Side-chain swaps in a nanobody directed at a Sel1 repeat protein

The target is a Sel1 repeat family protein from Gloeobacterales cyanobacterium ES-bin-313, with the sequence: MSALREGIEAFEEGSFSAALVLLEPFALQGNAQAQCLLGNIYHLNLGGLGDPSKALFWYLSASQQGYSVATNNLAGLYLSGECGVEKDANRSKELYLKAREQGFIHA

The starting nanobody, numbered sequentially and not by an antibody scheme, is: QVQLVESGGGLVQPGGRLRLSCAASGFTLSLYSVQWYRQSPGTERELVAAINSKNNSTDYGDSVKGRFTISRDNAKTTVYLEMNSLKPEDTATYYCSAFRLFFLYWGRGTQVTVSS

The predicted pose of the binder on its target:
Amino acid sequence: MSALREGIEAFEEGSFSAALVLLEPFALQGNAQAQCLLGNIYHLNLGGLGDPSKALFWYLSASQQGYSVATNNLAGLYLSGECGVEKDANRSKELYLKAREQGFIHA
Amino acid sequence: QVQLVESGGGLVQPGGRLRLSCAASGFTLSLYSVQWYRQSPGTERELVAAINSKNNSTDYGDSVKGRFTISRDNAKTTVYLEMNSLKPEDTATYYCSAFRLFFLYWGRGTQVTVSS
């Protein structure tokens, strides 16, 4: 029904340009799921759309809202030193613990 | 508990072949889109190949098109990267990554060295 659902379906089908267009308005309005998916698109260079600075921005935005999966993904950035952050094993560990406190469960 | 493990790397001559494997424990890889990345010292991590979980469509980096093939086994528990016509510039650590919607996992990498 909503463009949000269409954006998620586009992401699942690998139509990442369409997913980005559909999801970005919801991410800008604070939808944590959309923010995390944009983070994934930019982080993983899905559809050739990679942008490390935007990946960090969107993961932070979702994590600050308590979205546990985004906090877990952010922890991974610090573990490897990706997307403009320096590798920081202590901060990575703190973020993994924070993700669990926020309810993160492996899928 | 949850891990993604690459294997199949090694030393090979130019023009040679290798097959890398990516397998998961603690989750069902068949539900995940899988990507291969590579990184040489002093360079940025590069997307090499990808396979989508829903429709199995594939995508490749320009430098490897026509030489590398990504695929899943019939049970969808292992993803392969078939590497043909290997060149010295393919020397790198190769990482697999898997995502499903929000969830994202990385392997620790396997070394591929192409040297005469």
């Amino acid at each position: 029904m909503s463009a949000l659902r269409e954006g998620i379906e586009a992401f699942e089908e690998g139509s990442f340009s369409a997913a980005l267009v559909l999801l970005e308005p919801f991410a800008l309005q604070g939808n944590a799921q959309a923010q995390c998916l944009l983070g994934n698109i930019y982080h993983l260079n899905l559809g050739g759309l990679g942008d490390p600075s935007k990946a960090l921005f969107w993961y932070l935005s979702a994590s600050q809202q308590g979205y546990s999966v985004a906090t877990n993904n952010l922890a991974g950035l610090y573990l490897s030193g990706e997307c403009g952050v320096e590798k920081d094993a202590n901060r990575s560990k703190e973020l993994y613990l924070k993700a669990r406190e926020q309810g993160f469960i492996h899928a | 508990q949850v891990q993604l493990v690459e294997s199949g790397g090694g030393l090979v001559q130019p023009g040679g072949r290798l097959r890398l494997s990516c397998a998961a424990s603690g989750f069902t890889l068949s539900l995940y889109s899988v990507q291969w990345y590579r990184q040489s010292p002093g360079t940025e991590r590069e997307l090499v190949a990808a396979i989508n979980s829903k429709n199995n469509s594939t995508d490749y980096g320009d430098s490897v098109k026509g030489r590398f093939t990504i695929s899943r086994d019939n049970a969808k528990t292992t993803v392969y990267l078939e590497m043909n016509s290997l060149k010295p510039e393919d020397t790198a650590t190769y990482y697999c990554s898997a995502f499903r919607l929000f969830f994202l996992y990385w392997g620790r990498g396997t070394q591929v060295t192409v040297s005469s």

All structures and effects on binding described here are computational predictions, and none has been measured.

Swapping the binder's Leu104 to Tyr, in CDR3, sharply reduces predicted binding. Leu104 rests against the target's Leu44, a pairing of two aliphatic side chains, whereas the variant cannot be placed reliably on the target. A larger ring with a polar tip may not fit this spot. The starting design remains the current lead.

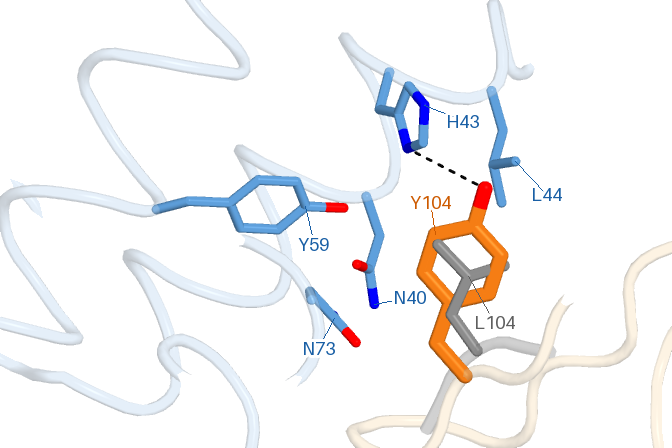
Leu104 to Tyr beside the target's Asn40, His43 and Leu44, with the old side chain gray, the new one orange and target residues blue. The close-ups each come from a single predicted structure, whose polar contacts are dashed; the discussion ignores those that don't recur across predictions.

The swap of Tyr105 to Trp is predicted to lower affinity. Tyr105 hydrogen-bonds to the target's His106 and to the backbone of its Ala107, while tryptophan only lies against His106. The binder's Tyr32 also loses its bond to the Ala107 backbone, so the broader ring appears to be poor compensation for the polar contacts.

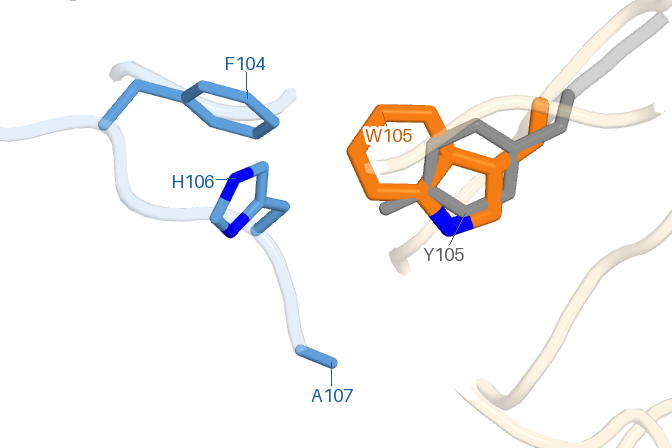
Tyr105 to Trp near the target's Phe104, His106 and Ala107.

Changing Phe103 to Tyr gives about the same predicted affinity. Either ring sits against the target's Val69, Phe104 and Ala107. This nonpolar patch seems to tolerate the added hydroxyl without making use of it, and the current lead keeps phenylalanine.

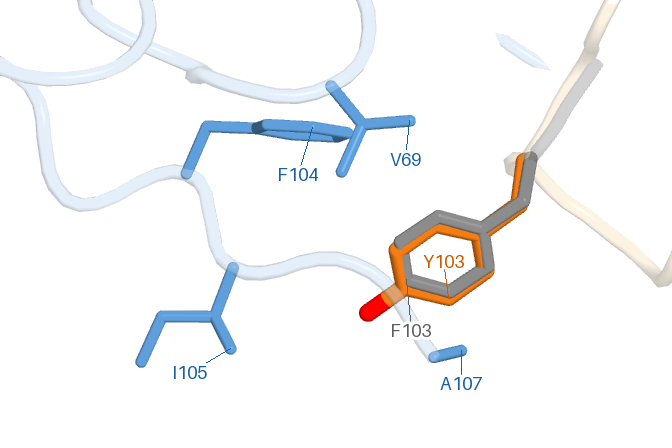
Phe103 to Tyr among the target's Val69, Phe104 and Ala107.

With Leu101 changed to Asn, the modelled interface becomes much weaker. Leu101 lies against the target's Glu12 and bonds through its backbone to the target's Asn40, but the variant has no dependable binding position. Since asparagine is similar in size and offers the same backbone groups, the loss of nonpolar surface is a plausible cause.

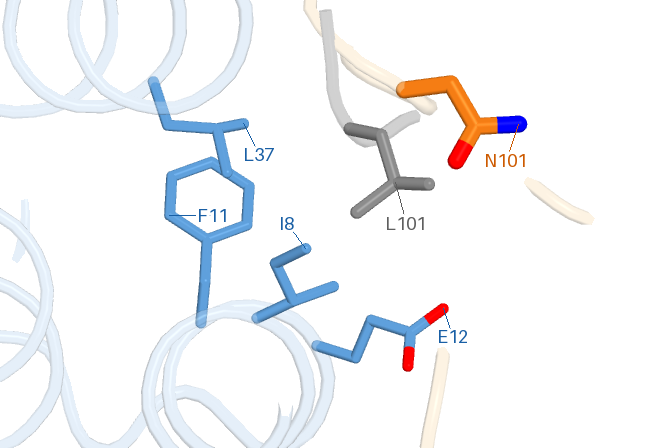
Leu101 to Asn, laid onto the earlier design's pose, near the target's Ile8, Phe11, Glu12 and Leu37.

Grafting Asn52 to Asp and Phe102 to His onto the current lead greatly loosens its predicted grip. Asn52, in CDR2, bonds to the backbone of the target's Glu12. Phe102 contacts the target's Gln33, Cys36, Leu37, Tyr67 and Val69, and its backbone bonds to Asn40 and Asn73. No trustworthy complex emerges for the variant. Either a negative charge beside a glutamate or a more polar ring on a largely nonpolar surface could be responsible.

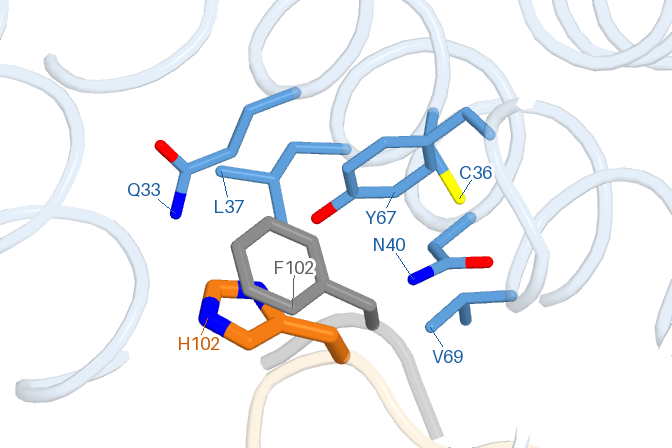
Phe102 to His among the target's Gln33, Cys36, Leu37, Asn40, Tyr67 and Val69.

The variant carrying Phe103 to Ser and Tyr105 to Trp is modelled as a severely compromised binder, with no settled placement. The tryptophan swap was less damaging alone, which suggests that the small, polar serine adds to the harm by leaving the target's Val69 and Phe104 uncovered.

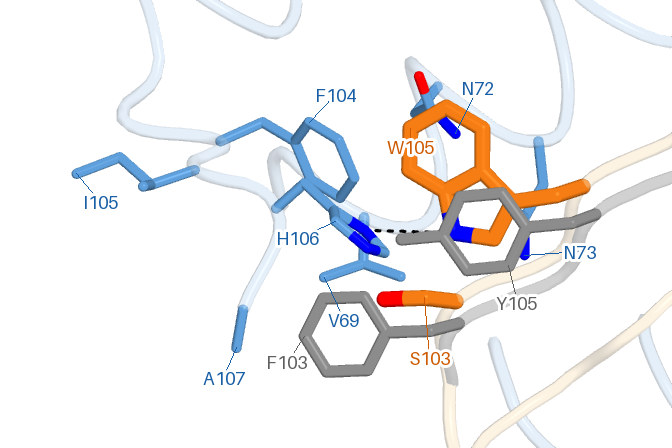
Phe103 to Ser and Tyr105 to Trp near the target's Val69, Phe104, His106 and Ala107.

Together, Asn56 to Gly and Phe99 to Tyr boost predicted binding. Position 56 has no persistent contact with the target before or after. Tyr99 keeps the phenylalanine's contacts with the target's Phe11, Leu44 and Leu46 but gives up Phe16. These contacts do not explain the gain, and neither swap can be credited alone. Both are carried forward in the current lead.

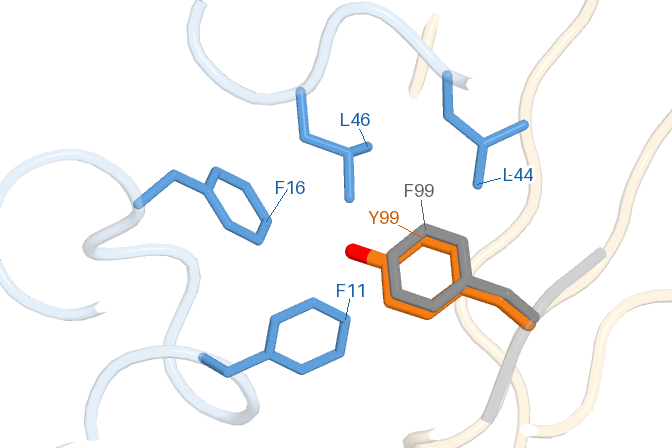
Phe99 to Tyr beside the target's Phe11, Phe16, Leu44 and Leu46.

The swap of Tyr32 to Leu, in CDR1, is predicted to be roughly neutral for affinity. The hydrogen bond to the target's Ala107 backbone disappears. So do the binder's Val2 contact and Tyr105 hydrogen bond with the target's His106, and its Lys54 salt bridge to the target's Glu13. New contacts from Leu101 and Leu104 to the target's Leu37 and Asn40, respectively, may offset these losses. Tyr32 is retained.

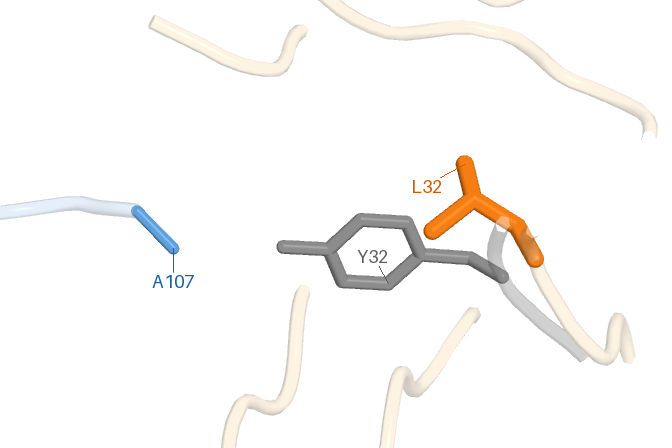
Tyr32 to Leu next to the target's Ala107.

Combining Leu101 to His with Phe102 to Tyr gives a large predicted loss of affinity. His101 gains hydrogen bonds to the target's Glu12 but lacks the backbone bond to Asn40. Tyr102 keeps most of the old ring's contacts, losing the target's Cys36 and the backbone bond to Asn73. Farther away, the binder's Tyr37 and Trp106 release the target's Leu44, and Phe103 leaves the target's Val69. The binder seems to shift as a whole, at a cost the new bonds do not repay.

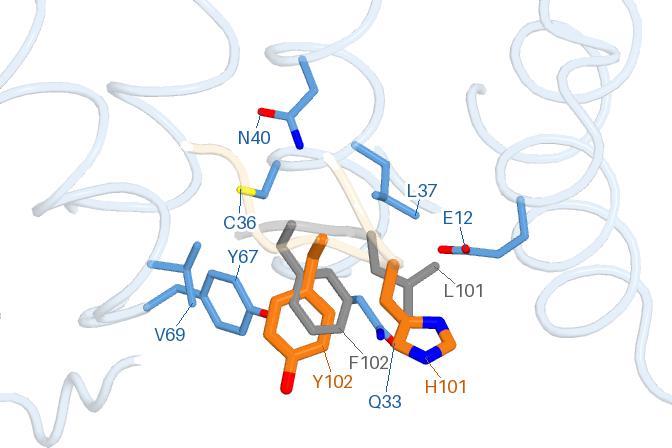
Leu101 to His and Phe102 to Tyr near the target's Glu12, Cys36, Leu37, Asn40 and Tyr67.

Under the paired swaps Leu101 to Phe and Tyr105 to Arg, the interface is expected to become far weaker. Phe101 still touches the target's Glu12 but loses the backbone bond to Asn40. Arg105 keeps a hydrogen bond to the target's His106, without the tyrosine's packing there or its bond to the Ala107 backbone. Both positions give something up, so the damage cannot be assigned to one.

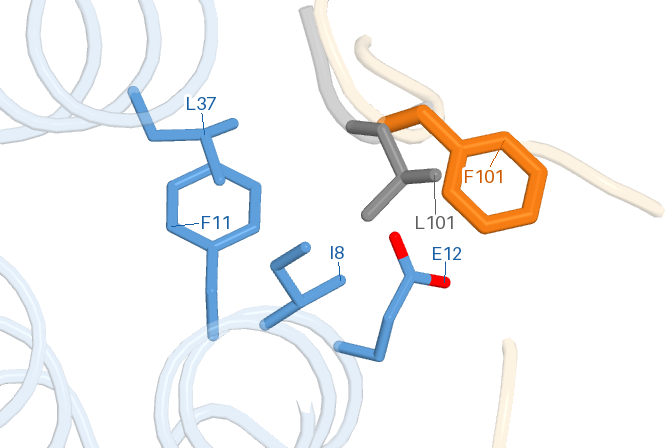
Leu101 to Phe near the target's Ile8, Phe11, Glu12 and Leu37.

Introducing Asn55 to His and Phe102 to Leu into the current lead markedly loosens its modelled hold. His55 preserves the bond to the target's Glu13 backbone, and Leu102 lies against the same five target residues as phenylalanine. However, its backbone bond to the target's Asn73 is lost, and the binder's Phe103 and Trp106 part from the target's Val69 and Leu44. The same losses accompany Tyr102, hinting that the seating of the loop matters more than coverage of this patch.

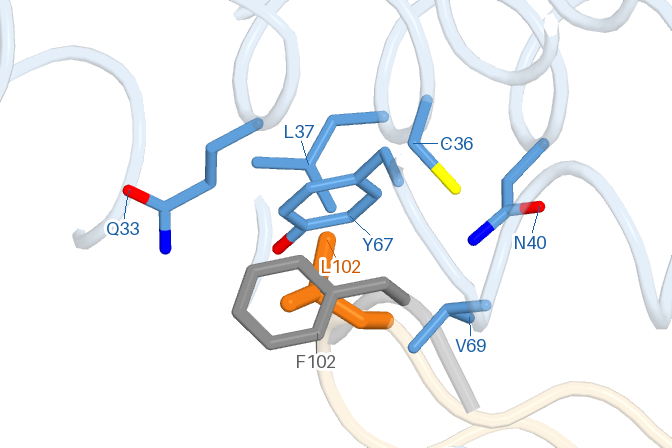
Phe102 to Leu among the target's Gln33, Cys36, Leu37, Tyr67 and Val69.

The Phe102 to Gly variant is predicted to be a greatly improved binder. All the ring's packing vanishes, yet the backbone bonds to the target's Asn40 and Asn73 survive. The binder's Tyr32 gains packing against the target's Ala107, while Leu101 loses its bond to Asn40, and Leu104 and Trp106 lose contact with the target's Asn73 and His43. Contacts alone do not account for the gain. Glycine allows backbone angles that other residues disfavor, and may let the loop make its two bonds with less strain. This variant becomes the current lead.

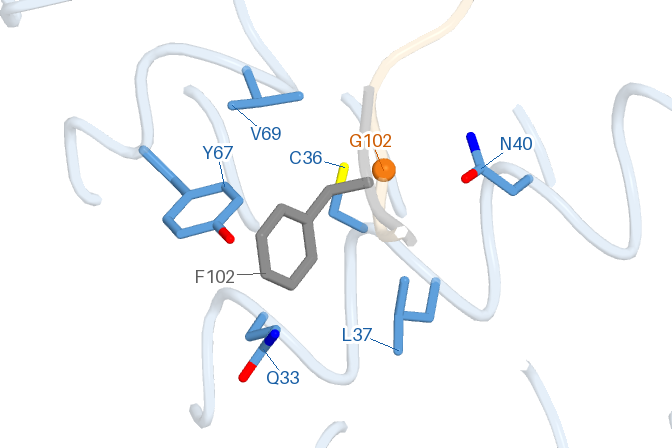
Phe102 to Gly beside the target's Gln33, Cys36, Leu37, Asn40, Tyr67 and Val69.

The joint effect of Phe103 to Leu and Tyr105 to Arg is to cut predicted binding steeply. Leu103 reaches the target's Val69 and Phe104 but not Ala107, against which the binder's Tyr32 also stops packing. Arg105 still bonds to the target's His106. The two aromatic rings may cover this end of the target better than their replacements, though their separate shares are unknown.

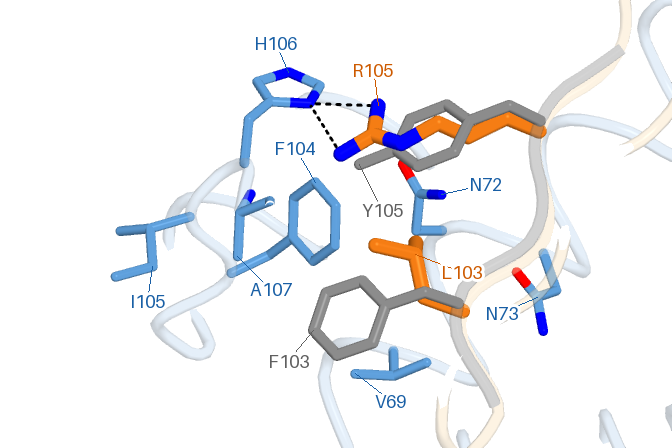
Phe103 to Leu and Tyr105 to Arg near the target's Val69, Phe104, His106 and Ala107.

The pairing of Leu101 to Pro with Tyr105 to Asp is computed to be strongly affinity-reducing. In the current lead these residues meet the target's Glu12 and His106, respectively, but the variant finds no convincing orientation. Proline restricts the backbone and removes its amide hydrogen, while aspartate replaces a ring with a short, charged group. Either could unsettle CDR3.

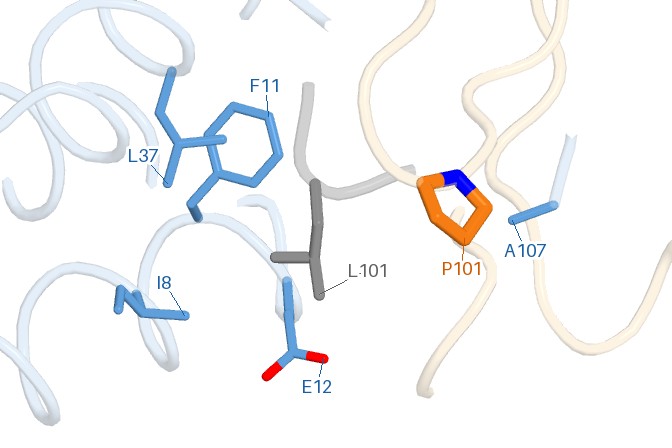
Leu101 to Pro, laid onto the earlier design's pose, near the target's Ile8, Phe11, Glu12 and Leu37.

Changing Asn55 to Asp brings a predicted loss of affinity. Asn55 hydrogen-bonds to the backbone of the target's Glu13, whereas Asp55 makes no lasting contact. The two side chains have nearly the same shape, so chemistry is the likely explanation: aspartate lacks the amide donor and brings a negative charge toward the target's Glu12 and Glu13.

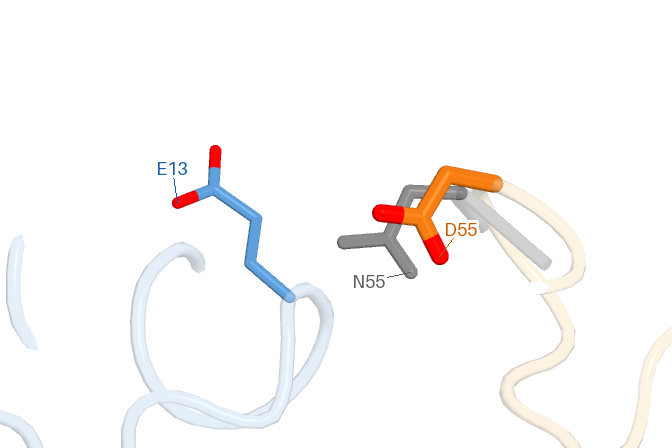
Asn55 to Asp next to the target's Glu13.

With Gly102 changed to Trp, the modelled interface becomes weaker. Tryptophan keeps both backbone bonds, restores the packing that phenylalanine had and adds a hydrogen bond to the target's Tyr67. The neighboring contacts also revert, with the binder's Tyr32 no longer packing against the target's Ala107. That a richer set of contacts fares worse supports the idea that flexibility or small size matters here, and Gly102 stays.

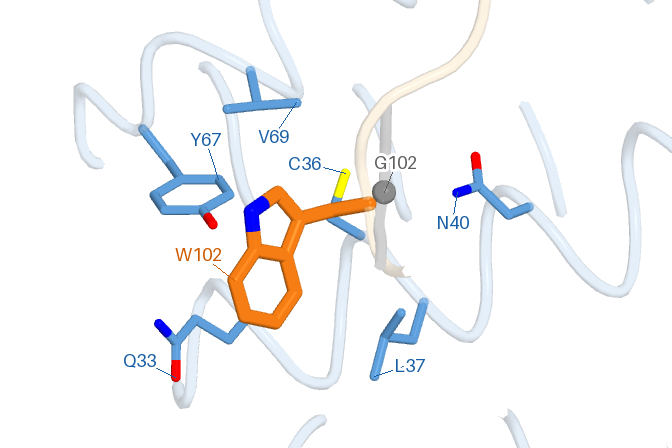
Gly102 to Trp among the target's Gln33, Cys36, Leu37, Asn40, Tyr67 and Val69.

Grafting Tyr32 to Leu and Tyr105 to Leu onto the current lead loosens its predicted grip. Neither leucine engages the target consistently, so the hydrogen bonds to its Ala107 backbone and His106 are gone. The binder's Phe103 also slips off the target's Val69 and Ala107. Leu32 alone was tolerated in an earlier lead, which points tentatively to position 105 or to the loss of both tyrosines at once.

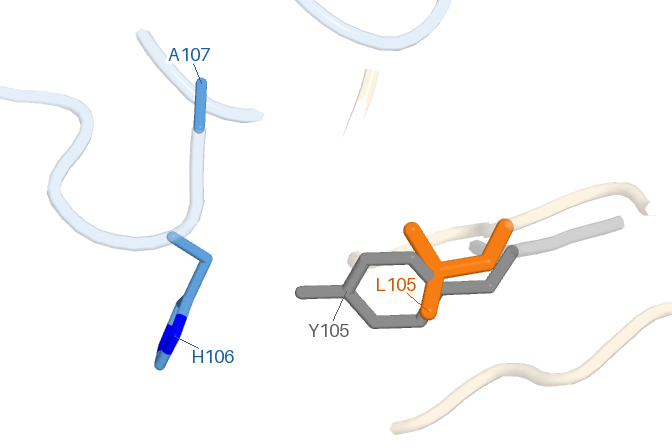
Tyr105 to Leu beside the target's His106 and Ala107.

The Lys54 to Arg variant is modelled as about equivalent to the current lead. Lys54 lies against the target's Glu12 and Glu13 and forms salt bridges with both. Arginine keeps the packing but pairs with the target's Glu9 instead, while the binder's Asn52 and Leu101 add contacts to Glu13 and Glu12. This acidic stretch appears to accept either positive side chain, and lysine is kept.

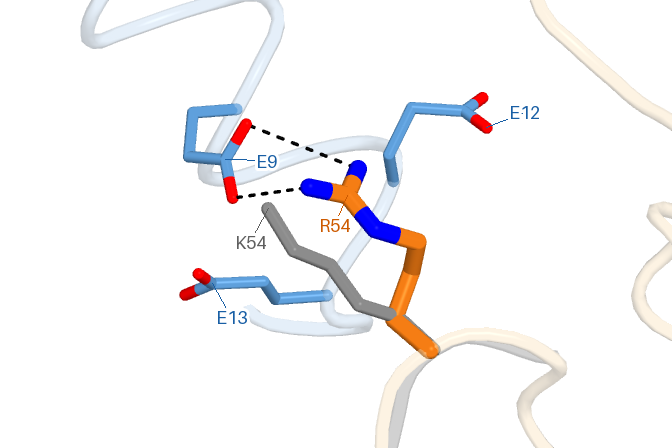
Lys54 to Arg near the target's Glu9, Glu12 and Glu13.

The best design overall carries Asn56 to Gly, Phe99 to Tyr and Phe102 to Gly. It is predicted to bind far better than the starting nanobody, through a confidently modelled interface, and its sequence is: QVQLVESGGGLVQPGGRLRLSCAASGFTLSLYSVQWYRQSPGTERELVAAINSKNGSTDYGDSVKGRFTISRDNAKTTVYLEMNSLKPEDTATYYCSAYRLGFLYWGRGTQVTVSS

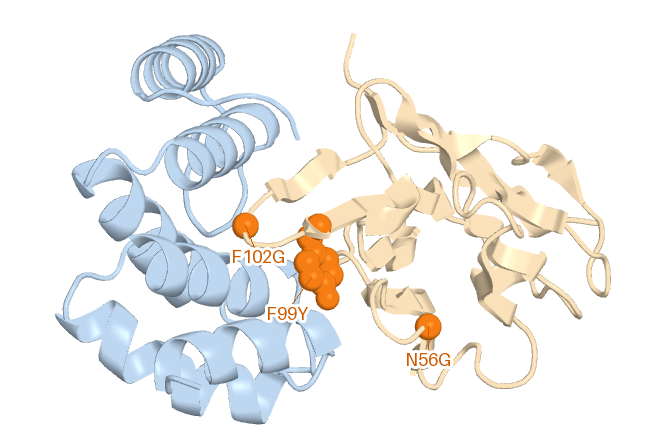
The final complex, with the target pale blue, the binder pale orange and the side chains that differ from the start as orange spheres.

Against this target, the predictions favor an interface carried by CDR3, with nonpolar or aromatic side chains around a glycine at 102 whose backbone bonds to the target's Asn40 and Asn73. Tyr99, introduced together with Gly56, covers the target's Phe11, Leu44 and Leu46. Leucine is preferred at 101 and 104, phenylalanine or tyrosine at 103 against the target's Val69, Phe104 and Ala107, and tyrosine at 105 beside the target's His106. In CDR2, the target's glutamates are best met by lysine or arginine at 54 and a neutral hydrogen-bond donor such as asparagine at 55.

The predictions disfavor a negative charge near those glutamates, asparagine at 101, tyrosine at 104 and the tested replacements of Tyr105, although only tryptophan was examined alone there. They also argue against filling position 102 with a large ring simply because it touches more of the target.